# Reshaping an antibody interface against a plasmid stabilization protein

A phenylalanine on a helix near the target's N-terminus met several heavy-chain side chains of the starting antibody Fv. The target was a bacterial plasmid stabilization protein, and the site also took in a strand, a loop and a helical stretch rich in charged residues. All structures and effects on binding were computed, with each modelled interface judged by prediction rather than experiment.

Target sequence: MFQLIFTESYFKKEKTFLKKHNELTDKYKNILKLLELNPNHPSLKLHKLQGKFQDKYAISLTYSYRILLSFAVVENEILLIDIGNHEDVY

Starting design: VH: EVQLVESGGGLVQPGGSLRLSCAASGFTLSLFWMDWVRQAPGKGLEWVADVIHDGSNIIYNQRFKGRFTLSVDRSKNTLYLQMNSLRAEDTAVYYCARRVYWFGPFRYWGQGTLVTVSS VL: DIQMTQSPSSLSASVGDRVTITCKASQDINDYLAWYQQKPGKAPKLLIYSADILQTGVPSRFSGSGSGTDFTLTISSLQPEDFATYYCQQTDSNPWTFGQGTKVEIK

Here is the predicted structure of the unmutated complex.
Amino acid sequence: MFQLIFTESYFKKEKTFLKKHNELTDKYKNILKLLELNPNHPSLKLHKLQGKFQDKYAISLTYSYRILLSFAVVENEILLIDIGNHEDVY
Amino acid sequence: EVQLVESGGGLVQPGGSLRLSCAASGFTLSLFWMDWVRQAPGKGLEWVADVIHDGSNIIYNQRFKGRFTLSVDRSKNTLYLQMNSLRAEDTAVYYCARRVYWFGPFRYWGQGTLVTVSS
Amino acid sequence: DIQMTQSPSSLSASVGDRVTITCKASQDINDYLAWYQQKPGKAPKLLIYSADILQTGVPSRFSGSGSGTDFTLTISSLQPEDFATYYCQQTDSNPWTFGQGTKVEIK
Repeated sequence: MFQLIFTESYFKKEKTFLKKHNELTDKYKNILKLLELNPNHPSLKLHKLQGKFQDKYAISLTYSYRILLSFAVVENEILLIDIGNHEDVY
Repeated sequence: EVQLVESGGGLVQPGGSLRLSCAASGFTLSLFWMDWVRQAPGKGLEWVADVIHDGSNIIYNQRFKGRFTLSVDRSKNTLYLQMNSLRAEDTAVYYCARRVYWFGPFRYWGQGTLVTVSS
Repeated sequence: DIQMTQSPSSLSASVGDRVTITCKASQDINDYLAWYQQKPGKAPKLLIYSADILQTGVPSRFSGSGSGTDFTLTISSLQPEDFATYYCQQTDSNPWTFGQGTKVEIK
């Protein structure tokens, strides 16, 4: 089981995103629950990013929207970094 | 190891004030949703308030609005509950708790600190 | 505010019994429900969240079910350490509200 870390920056992005996309709130909650339990679950489509996002990962919220994250070195912790449109997050 | 240790409880007269402390260890308190939950003797549980980060994001149970104030001291990794205008019905054990996420359960709890409001 | 109503308020049971506790929400809360165990003089302990997800380290004899407004906590074979008070709690919207509790006593 992983511990999710909600940074102050991510908290602000999360609020803005869900205010704009309130219809996605339940889906978002389910994605976070699944991420805590099993980040490798196929529906998350977890994949490692390249280039300037080295050591960062993305999961799918919808076809258009992604969550950017990283894993902590010494703990089962997941740092939530960004949320938004695929083109804006990467 | 995650630990939450409440303190500051005691006997106080009606109309008085108390400040409760919740000292956190094993994690950075300001990175998590933190809550106060109370339990009157022989009664059920009642949510008081929650906070995340530096205290800029606080939500109170409206039943306590204006009387109770949360704050966070990042340098001491400590959460505070300032209680004013105390009444007999505020007599309870006050627990500090950490949530997983803003819609999630209370996964970690302190031992609680007893507040008794009596003349 | 979302009211949470537990049934029964108390029950007596023997070791090995199957125990069922119910919790009803005053409105649809999806699966945003948690169950806690509390022993006298101790803080509550999380057992189940999201209606049916077992918290790490909780024995598999505990299970949860339900969605919407009606939820159930089941202890498949009661053990001596399970005599406690059990609370449900909705995690759908603040204020975060709890059921009144169900005390499970030894027969």

HC and LC denote the antibody's heavy and light chains, each numbered sequentially. Every mutant was built from and compared with the working design, the best found up to that point.

## 1. LC Tyr32Ser and Ser50Gln

LC Tyr32Ser with LC Ser50Gln was predicted to destabilize the complex severely. In CDR-L1, Tyr32 had hydrogen-bonded to target Asp26 and rested against target Lys29, while Ser50 in CDR-L2 only grazed target Lys33. The mutant could not be placed reliably. Serine probably lacked the ring's reach, although the glutamine may also have contributed.

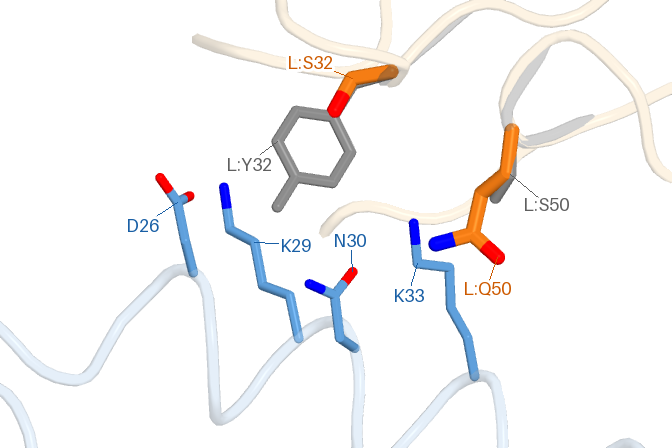
LC Tyr32Ser and Ser50Gln on the earlier pose near target Asp26, Lys29 and Lys33, with old side chains gray, new ones orange and target residues blue. These views use one predicted model apiece and draw its polar contacts as dashes; some don't hold up in repeat predictions, and the text doesn't count them.

## 2. HC Tyr101Thr and LC Tyr32Asp

A large destabilization was predicted for HC Tyr101Thr with LC Tyr32Asp. Tyr101, in CDR-H3, had lain against target Phe6, Lys33 and Glu36. Both swaps replaced a broad ring with a short side chain, which may explain why no credible binding mode emerged.

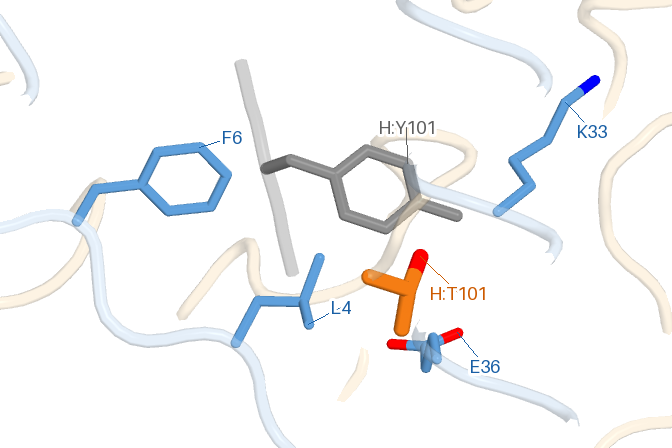
HC Tyr101Thr overlaid on the earlier pose, with target Phe6, Lys33 and Glu36.

## 3. LC Tyr32Glu and Ser50Glu

Together, LC Tyr32Glu and LC Ser50Glu were predicted to destabilize the complex greatly. Glutamates could in principle pair with target Lys29 and Lys33, but the docking became uncertain. An acid at LC 32 may have been repelled by target Asp26, the tyrosine's former hydrogen-bond partner.

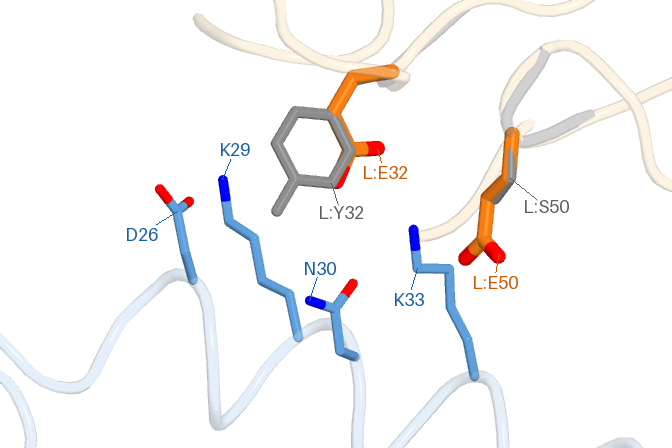
LC Tyr32Glu and Ser50Glu on the earlier pose, beside target Asp26, Lys29 and Lys33.

## 4. HC Ile52Tyr and Asn57Gln

The mutant carrying HC Ile52Tyr and HC Asn57Gln was predicted to form a far less stable complex. Both original CDR-H2 residues had touched target Phe11. Enlarging them together perhaps crowded that ring, although the model was too uncertain to show this.

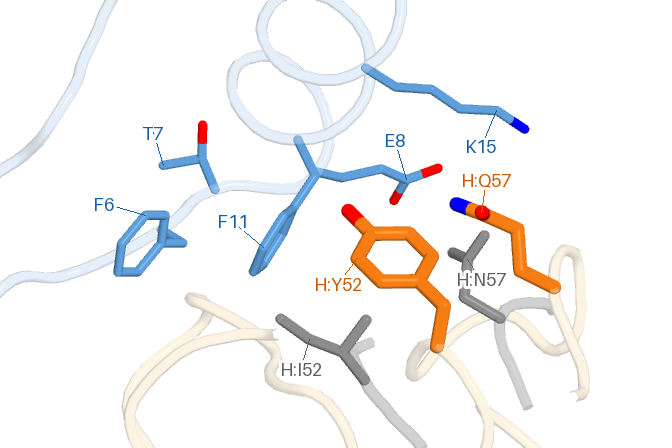
HC Ile52Tyr and Asn57Gln near target Glu8, Phe11 and Lys15.

## 5. HC Phe103Arg and LC Tyr49Val

HC Phe103Arg plus LC Tyr49Val was predicted to destabilize the complex sharply, leaving no dependable arrangement. Phe103 in CDR-H3 had leaned on target Lys29 and Leu32, and framework Tyr49 had hydrogen-bonded to target Glu36. Arginine plausibly suited the lysine and leucine poorly, and valine has no hydroxyl to offer the acid.

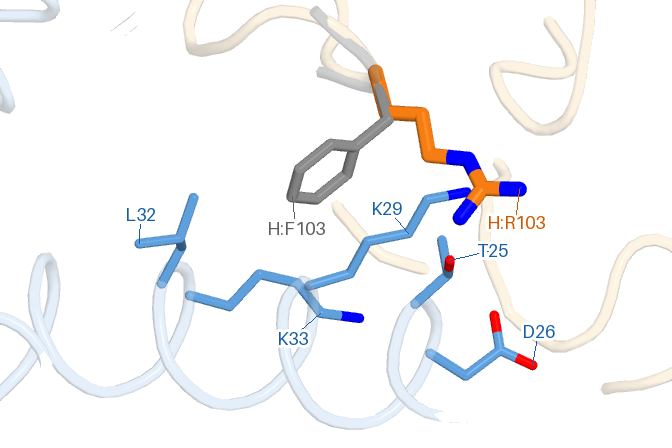
HC Phe103Arg set on the earlier pose, with target Lys29, Leu32 and Lys33.

## 6. HC Phe32His and His53Asn

Swapping in HC Phe32His and HC His53Asn brought a large predicted loss of stability. Phe32 in CDR-H1 had covered target Gln3 and Ile5. His53 in CDR-H2 had hydrogen-bonded to the backbone of target Phe6 and Glu8 while contacting target Thr7, Glu8 and Phe11. The mutant's placement was unresolved, perhaps because the smaller replacements could not reproduce this fit.

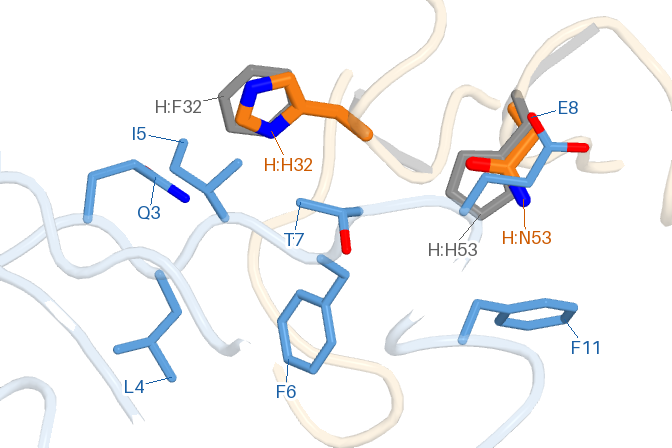
HC Phe32His and His53Asn on the earlier pose, along target Gln3 to Glu8 and Phe11.

## 7. HC Tyr101Leu and Arg107Ser

HC Tyr101Leu with HC Arg107Ser was predicted to destabilize the complex heavily. Both CDR-H3 residues had engaged target Glu36, the arginine through a salt bridge. Leucine kept hydrophobic bulk, but the loss of ring, hydroxyl and positive charge probably left too little to define a pose.

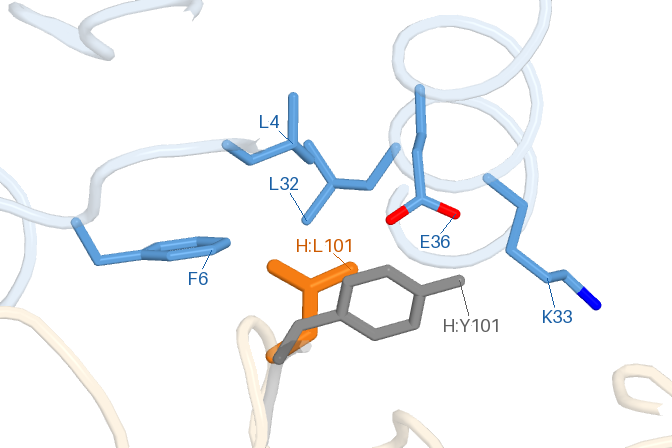
HC Tyr101Leu superposed on the earlier pose, near target Phe6, Leu32 and Glu36.

## 8. HC Phe103Gly and LC Ile53Val

For HC Phe103Gly with LC Ile53Val, the prediction was a much less stable complex. Glycine removed the ring lying on target Lys29 and Leu32, and valine shortened the CDR-L2 side chain touching target Leu37. Lost nonpolar surface was a likely reason that the mutant did not dock convincingly.

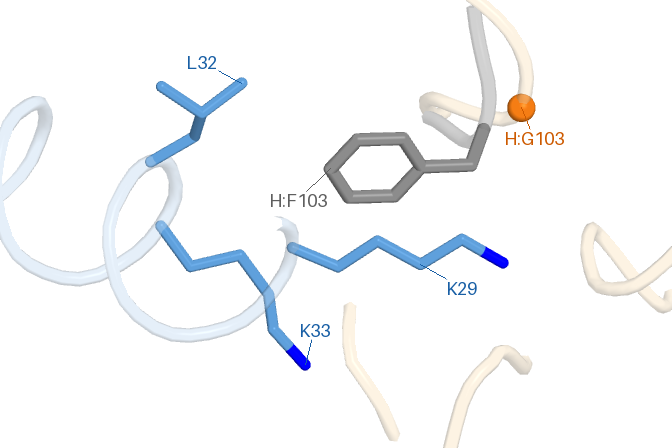
HC Phe103Gly on the earlier pose, opposite target Lys29, Leu32 and Lys33.

## 9. HC Val100Ile and LC Tyr32Asp

The pairing of HC Val100Ile and LC Tyr32Asp was predicted to destabilize the complex markedly. Val100 in CDR-H3 had only brushed target Gln3, Leu4, Phe6 and Glu36. As with every earlier replacement of LC Tyr32, no trustworthy pose remained. This suggested that its ring mattered, though it was never swapped alone.

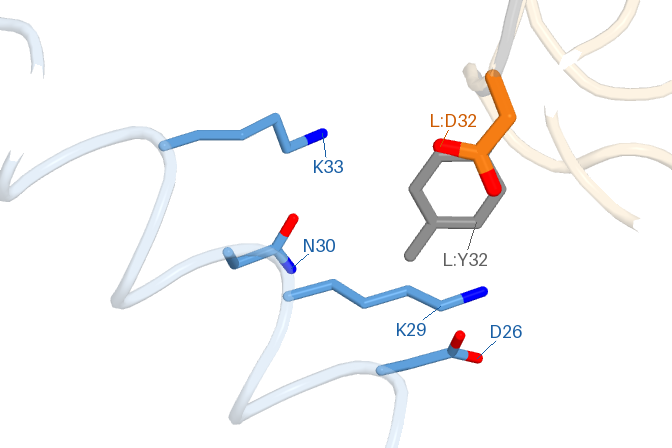
LC Tyr32Asp placed on the earlier pose, with target Asp26 and Lys29.

## 10. HC Asn57Val and LC Ile53Leu

HC Asn57Val with LC Ile53Leu was predicted to destabilize the complex. Leu53 kept target Leu37 and also reached target Lys33, but Val57 lost its hold on target Phe11. CDR-H1 contacts shifted too: HC Phe32 left target Gln3 and Ile5, HC Ser30 replaced Leu31 against that isoleucine, and HC Leu31 gained a backbone hydrogen bond to target Phe6. The losses apparently outweighed the gains.

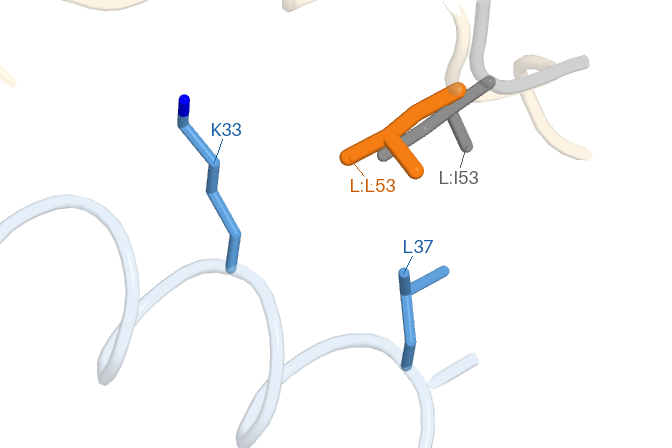
LC Ile53Leu beside target Lys33 and Leu37.

## 11. HC Leu31Ser and Phe32Leu

A steep fall in stability was predicted when HC Leu31Ser was combined with HC Phe32Leu. These CDR-H1 neighbours had both rested on target Ile5, with Phe32 also meeting target Gln3. Shrinking both probably uncovered the strand, and the mutant's position could not be established.

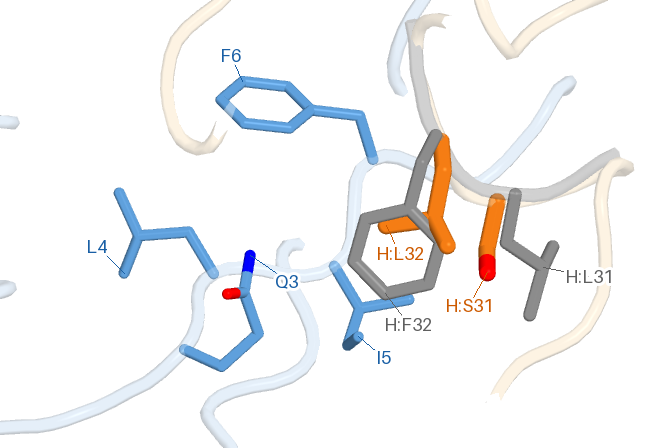
HC Leu31Ser and Phe32Leu on the earlier pose, against target Gln3 and Ile5.

## 12. HC His53Leu and Trp102Gln

HC His53Leu and HC Trp102Gln were jointly predicted to destabilize the complex severely, with no reliable docking. Leucine's side chain cannot make the histidine's hydrogen bonds to the target backbone. In CDR-H3, Trp102 had hydrogen-bonded to target Glu14 and lain against target Lys29; glutamine kept a donor but surrendered the ring. Either loss could have been responsible.

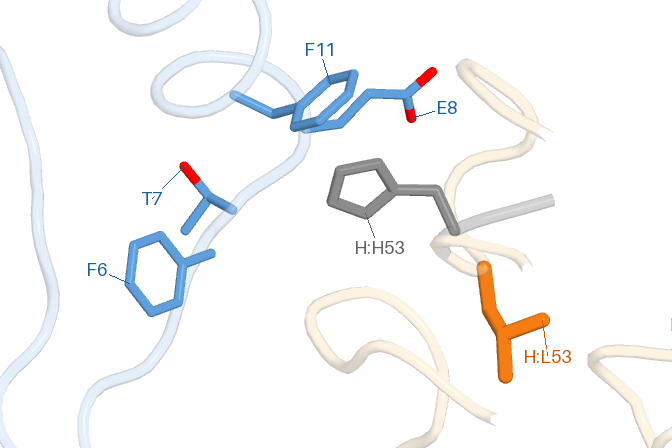
HC His53Leu laid over the earlier pose, with target Phe6, Thr7, Glu8 and Phe11.

## 13. HC Ile52Asp and LC Asp31Arg

With HC Ile52Asp and LC Asp31Arg, the complex was predicted to be greatly destabilized. The first swap put a charge where isoleucine had met target Phe11. The second reversed the CDR-L1 charge that had formed a salt bridge with target Lys33. Both mismatches plausibly contributed to the ill-defined pose.

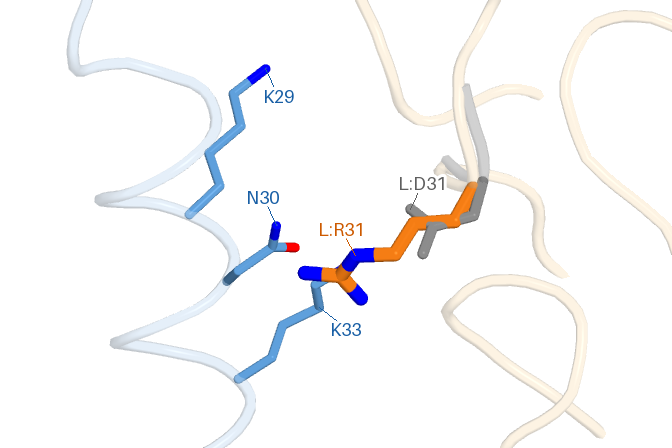
LC Asp31Arg on the earlier pose, facing target Lys29, Asn30 and Lys33.

## 14. LC Ser50Trp and Asp52Ser

LC Ser50Trp with LC Asp52Ser was predicted to stabilize the complex. Where serine had skimmed target Lys33, tryptophan lay against it, and an indole is well suited to a lysine's long hydrocarbon stem. LC 52, also in CDR-L2, made no consistent target contact before or after. The ring was therefore the likelier cause, though not an isolated one. Both swaps entered the working design.

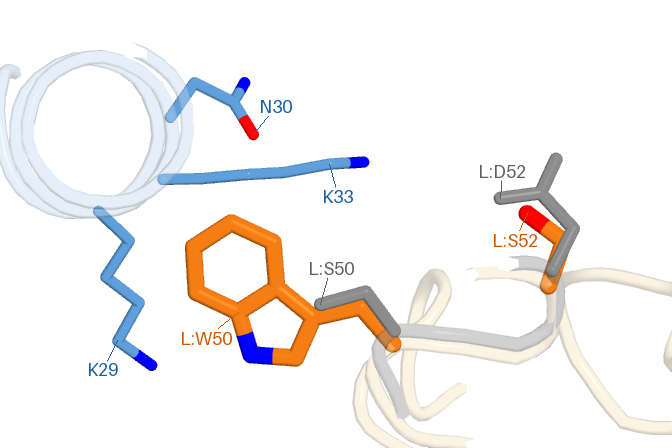
LC Ser50Trp and Asp52Ser near target Lys29, Asn30 and Lys33.

## 15. HC Tyr101Val and Phe103Tyr

HC Tyr101Val alongside HC Phe103Tyr was predicted to destabilize the complex strongly, and its binding mode was indeterminate. In the updated working design, Tyr101 contacted target Leu4, Phe6 and Leu32 and hydrogen-bonded to target Glu36. Valine presumably could not span these partners, while the hydroxyl added at HC 103 may have fitted poorly by target Lys29 and Leu32.

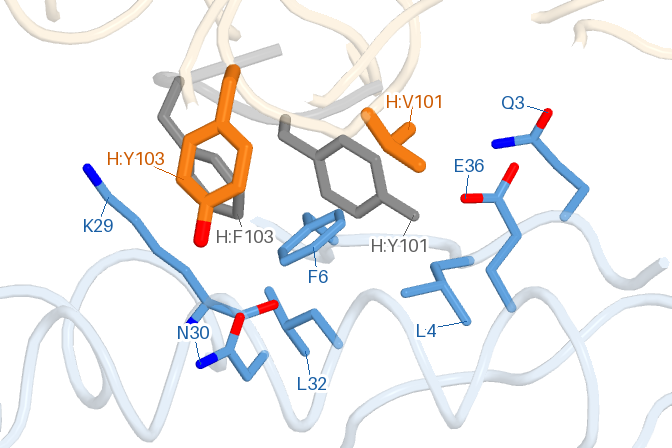
HC Tyr101Val and Phe103Tyr on the earlier pose, with target Phe6, Lys29, Leu32 and Glu36.

## 16. HC Leu31Val and LC Tyr49Leu

HC Leu31Val with LC Tyr49Leu was predicted to leave stability essentially unchanged. By this stage both original residues touched the target only lightly. Val31 gained contacts with target Phe6, Glu8 and Phe11 and a backbone hydrogen bond to Phe6, while Leu49 gave up faint contacts with target Glu36 and Leu37. The effects may have cancelled, and neither swap was retained.

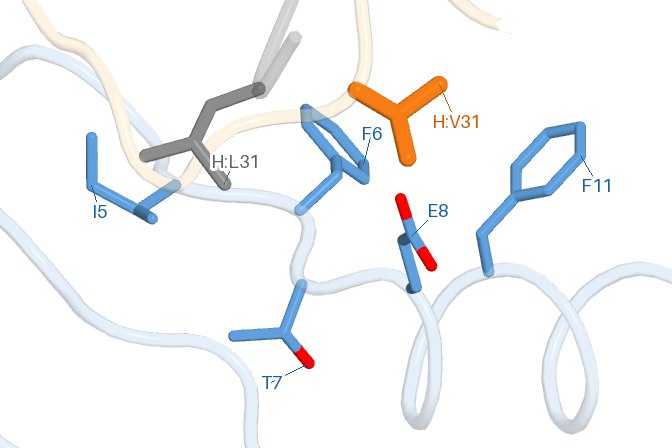
HC Leu31Val beside target Phe6, Glu8 and Phe11.

## 17. HC Asn57Arg and Val100Asp

A large stabilization of the complex was predicted for HC Asn57Arg with HC Val100Asp. Arg57 preserved the contact with target Phe11, where a guanidinium could favour the aromatic face. Asp100 merely grazed target Gln3 and Phe6, whereas valine had rested on Phe6.

Elsewhere, HC Ser56 gained a hydrogen bond to target Glu8 and contact with target Phe11, and HC Phe103 reached target Lys33. HC Asp54 no longer sat near the like charge of target Glu8, although HC Trp102 lost its hydrogen bond to target Glu14. These adjustments may explain the gain, which could not be assigned to either swap. Both were carried forward.

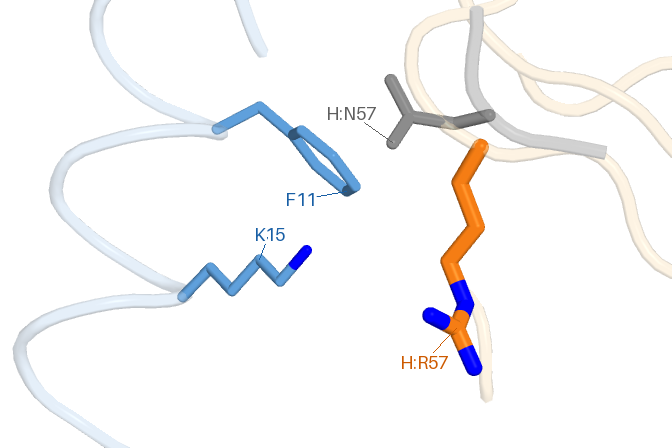
HC Asn57Arg with target Phe11 and Lys15.

## 18. HC Tyr101Ser and LC Trp50Ser

HC Tyr101Ser with LC Trp50Ser was predicted to destabilize the complex profoundly. Tyr101 had bridged target Leu4, Phe6, Leu32 and Glu36, and Trp50 had covered target Lys33 and Glu36. Without these rings the model found no secure placement. Earlier designs had docked with LC Ser50, so suspicion fell mainly on the missing tyrosine.

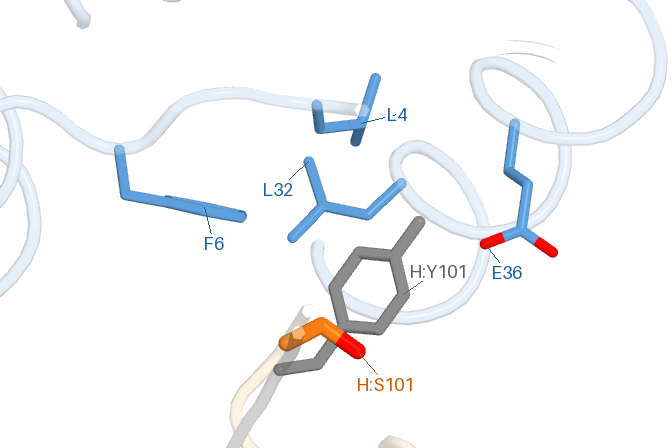
HC Tyr101Ser on the earlier pose, among target Leu4, Phe6, Leu32 and Glu36.

## What the target asked of a binder

Mutant 17 was the best design overall, carrying HC Asn57Arg and Val100Asp with LC Ser50Trp and Asp52Ser. Its interface was modelled with confidence, and its complex was predicted to be far more stable than the starting one.

Final design: VH: EVQLVESGGGLVQPGGSLRLSCAASGFTLSLFWMDWVRQAPGKGLEWVADVIHDGSRIIYNQRFKGRFTLSVDRSKNTLYLQMNSLRAEDTAVYYCARRDYWFGPFRYWGQGTLVTVSS VL: DIQMTQSPSSLSASVGDRVTITCKASQDINDYLAWYQQKPGKAPKLLIYWASILQTGVPSRFSGSGSGTDFTLTISSLQPEDFATYYCQQTDSNPWTFGQGTKVEIK

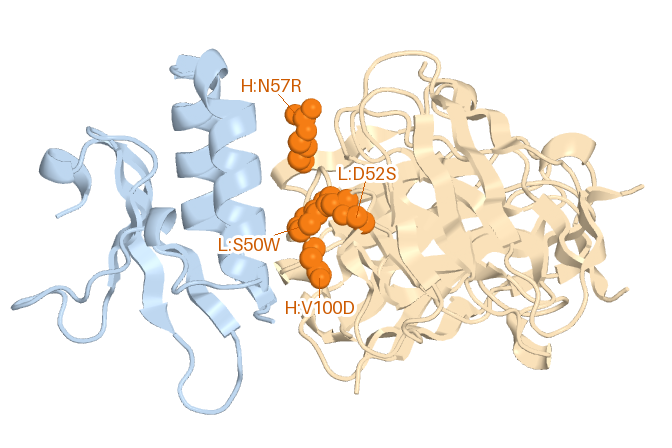
The whole final complex, with the target pale blue, the binder pale orange and side chains that differ from the start as orange spheres.

Because swaps came in pairs, preferences at single positions remained inferences. The predictions favoured aromatic cover over the helical stretch holding target Lys29, Leu32 and Lys33, supplied by HC Trp102 and Phe103 and LC Tyr32 and Trp50. They also favoured HC Tyr101, whose ring and hydroxyl linked a hydrophobic patch to target Glu36. Complementary charges flanked these rings, with LC Asp31 at target Lys33 and HC Arg107 at target Glu36.

Around target Phe11, the favoured arrangement combined a compact hydrophobe at HC 52, a backbone-binding histidine at HC 53, a hydroxyl at HC 56 for target Glu8 and arginine at HC 57. HC Phe32 covered the target's strand. The predictions argued against shrinking the central rings, placing a charge at HC 52 or 103, reversing the charge at LC 31, or putting an acid at LC 32 beside target Asp26.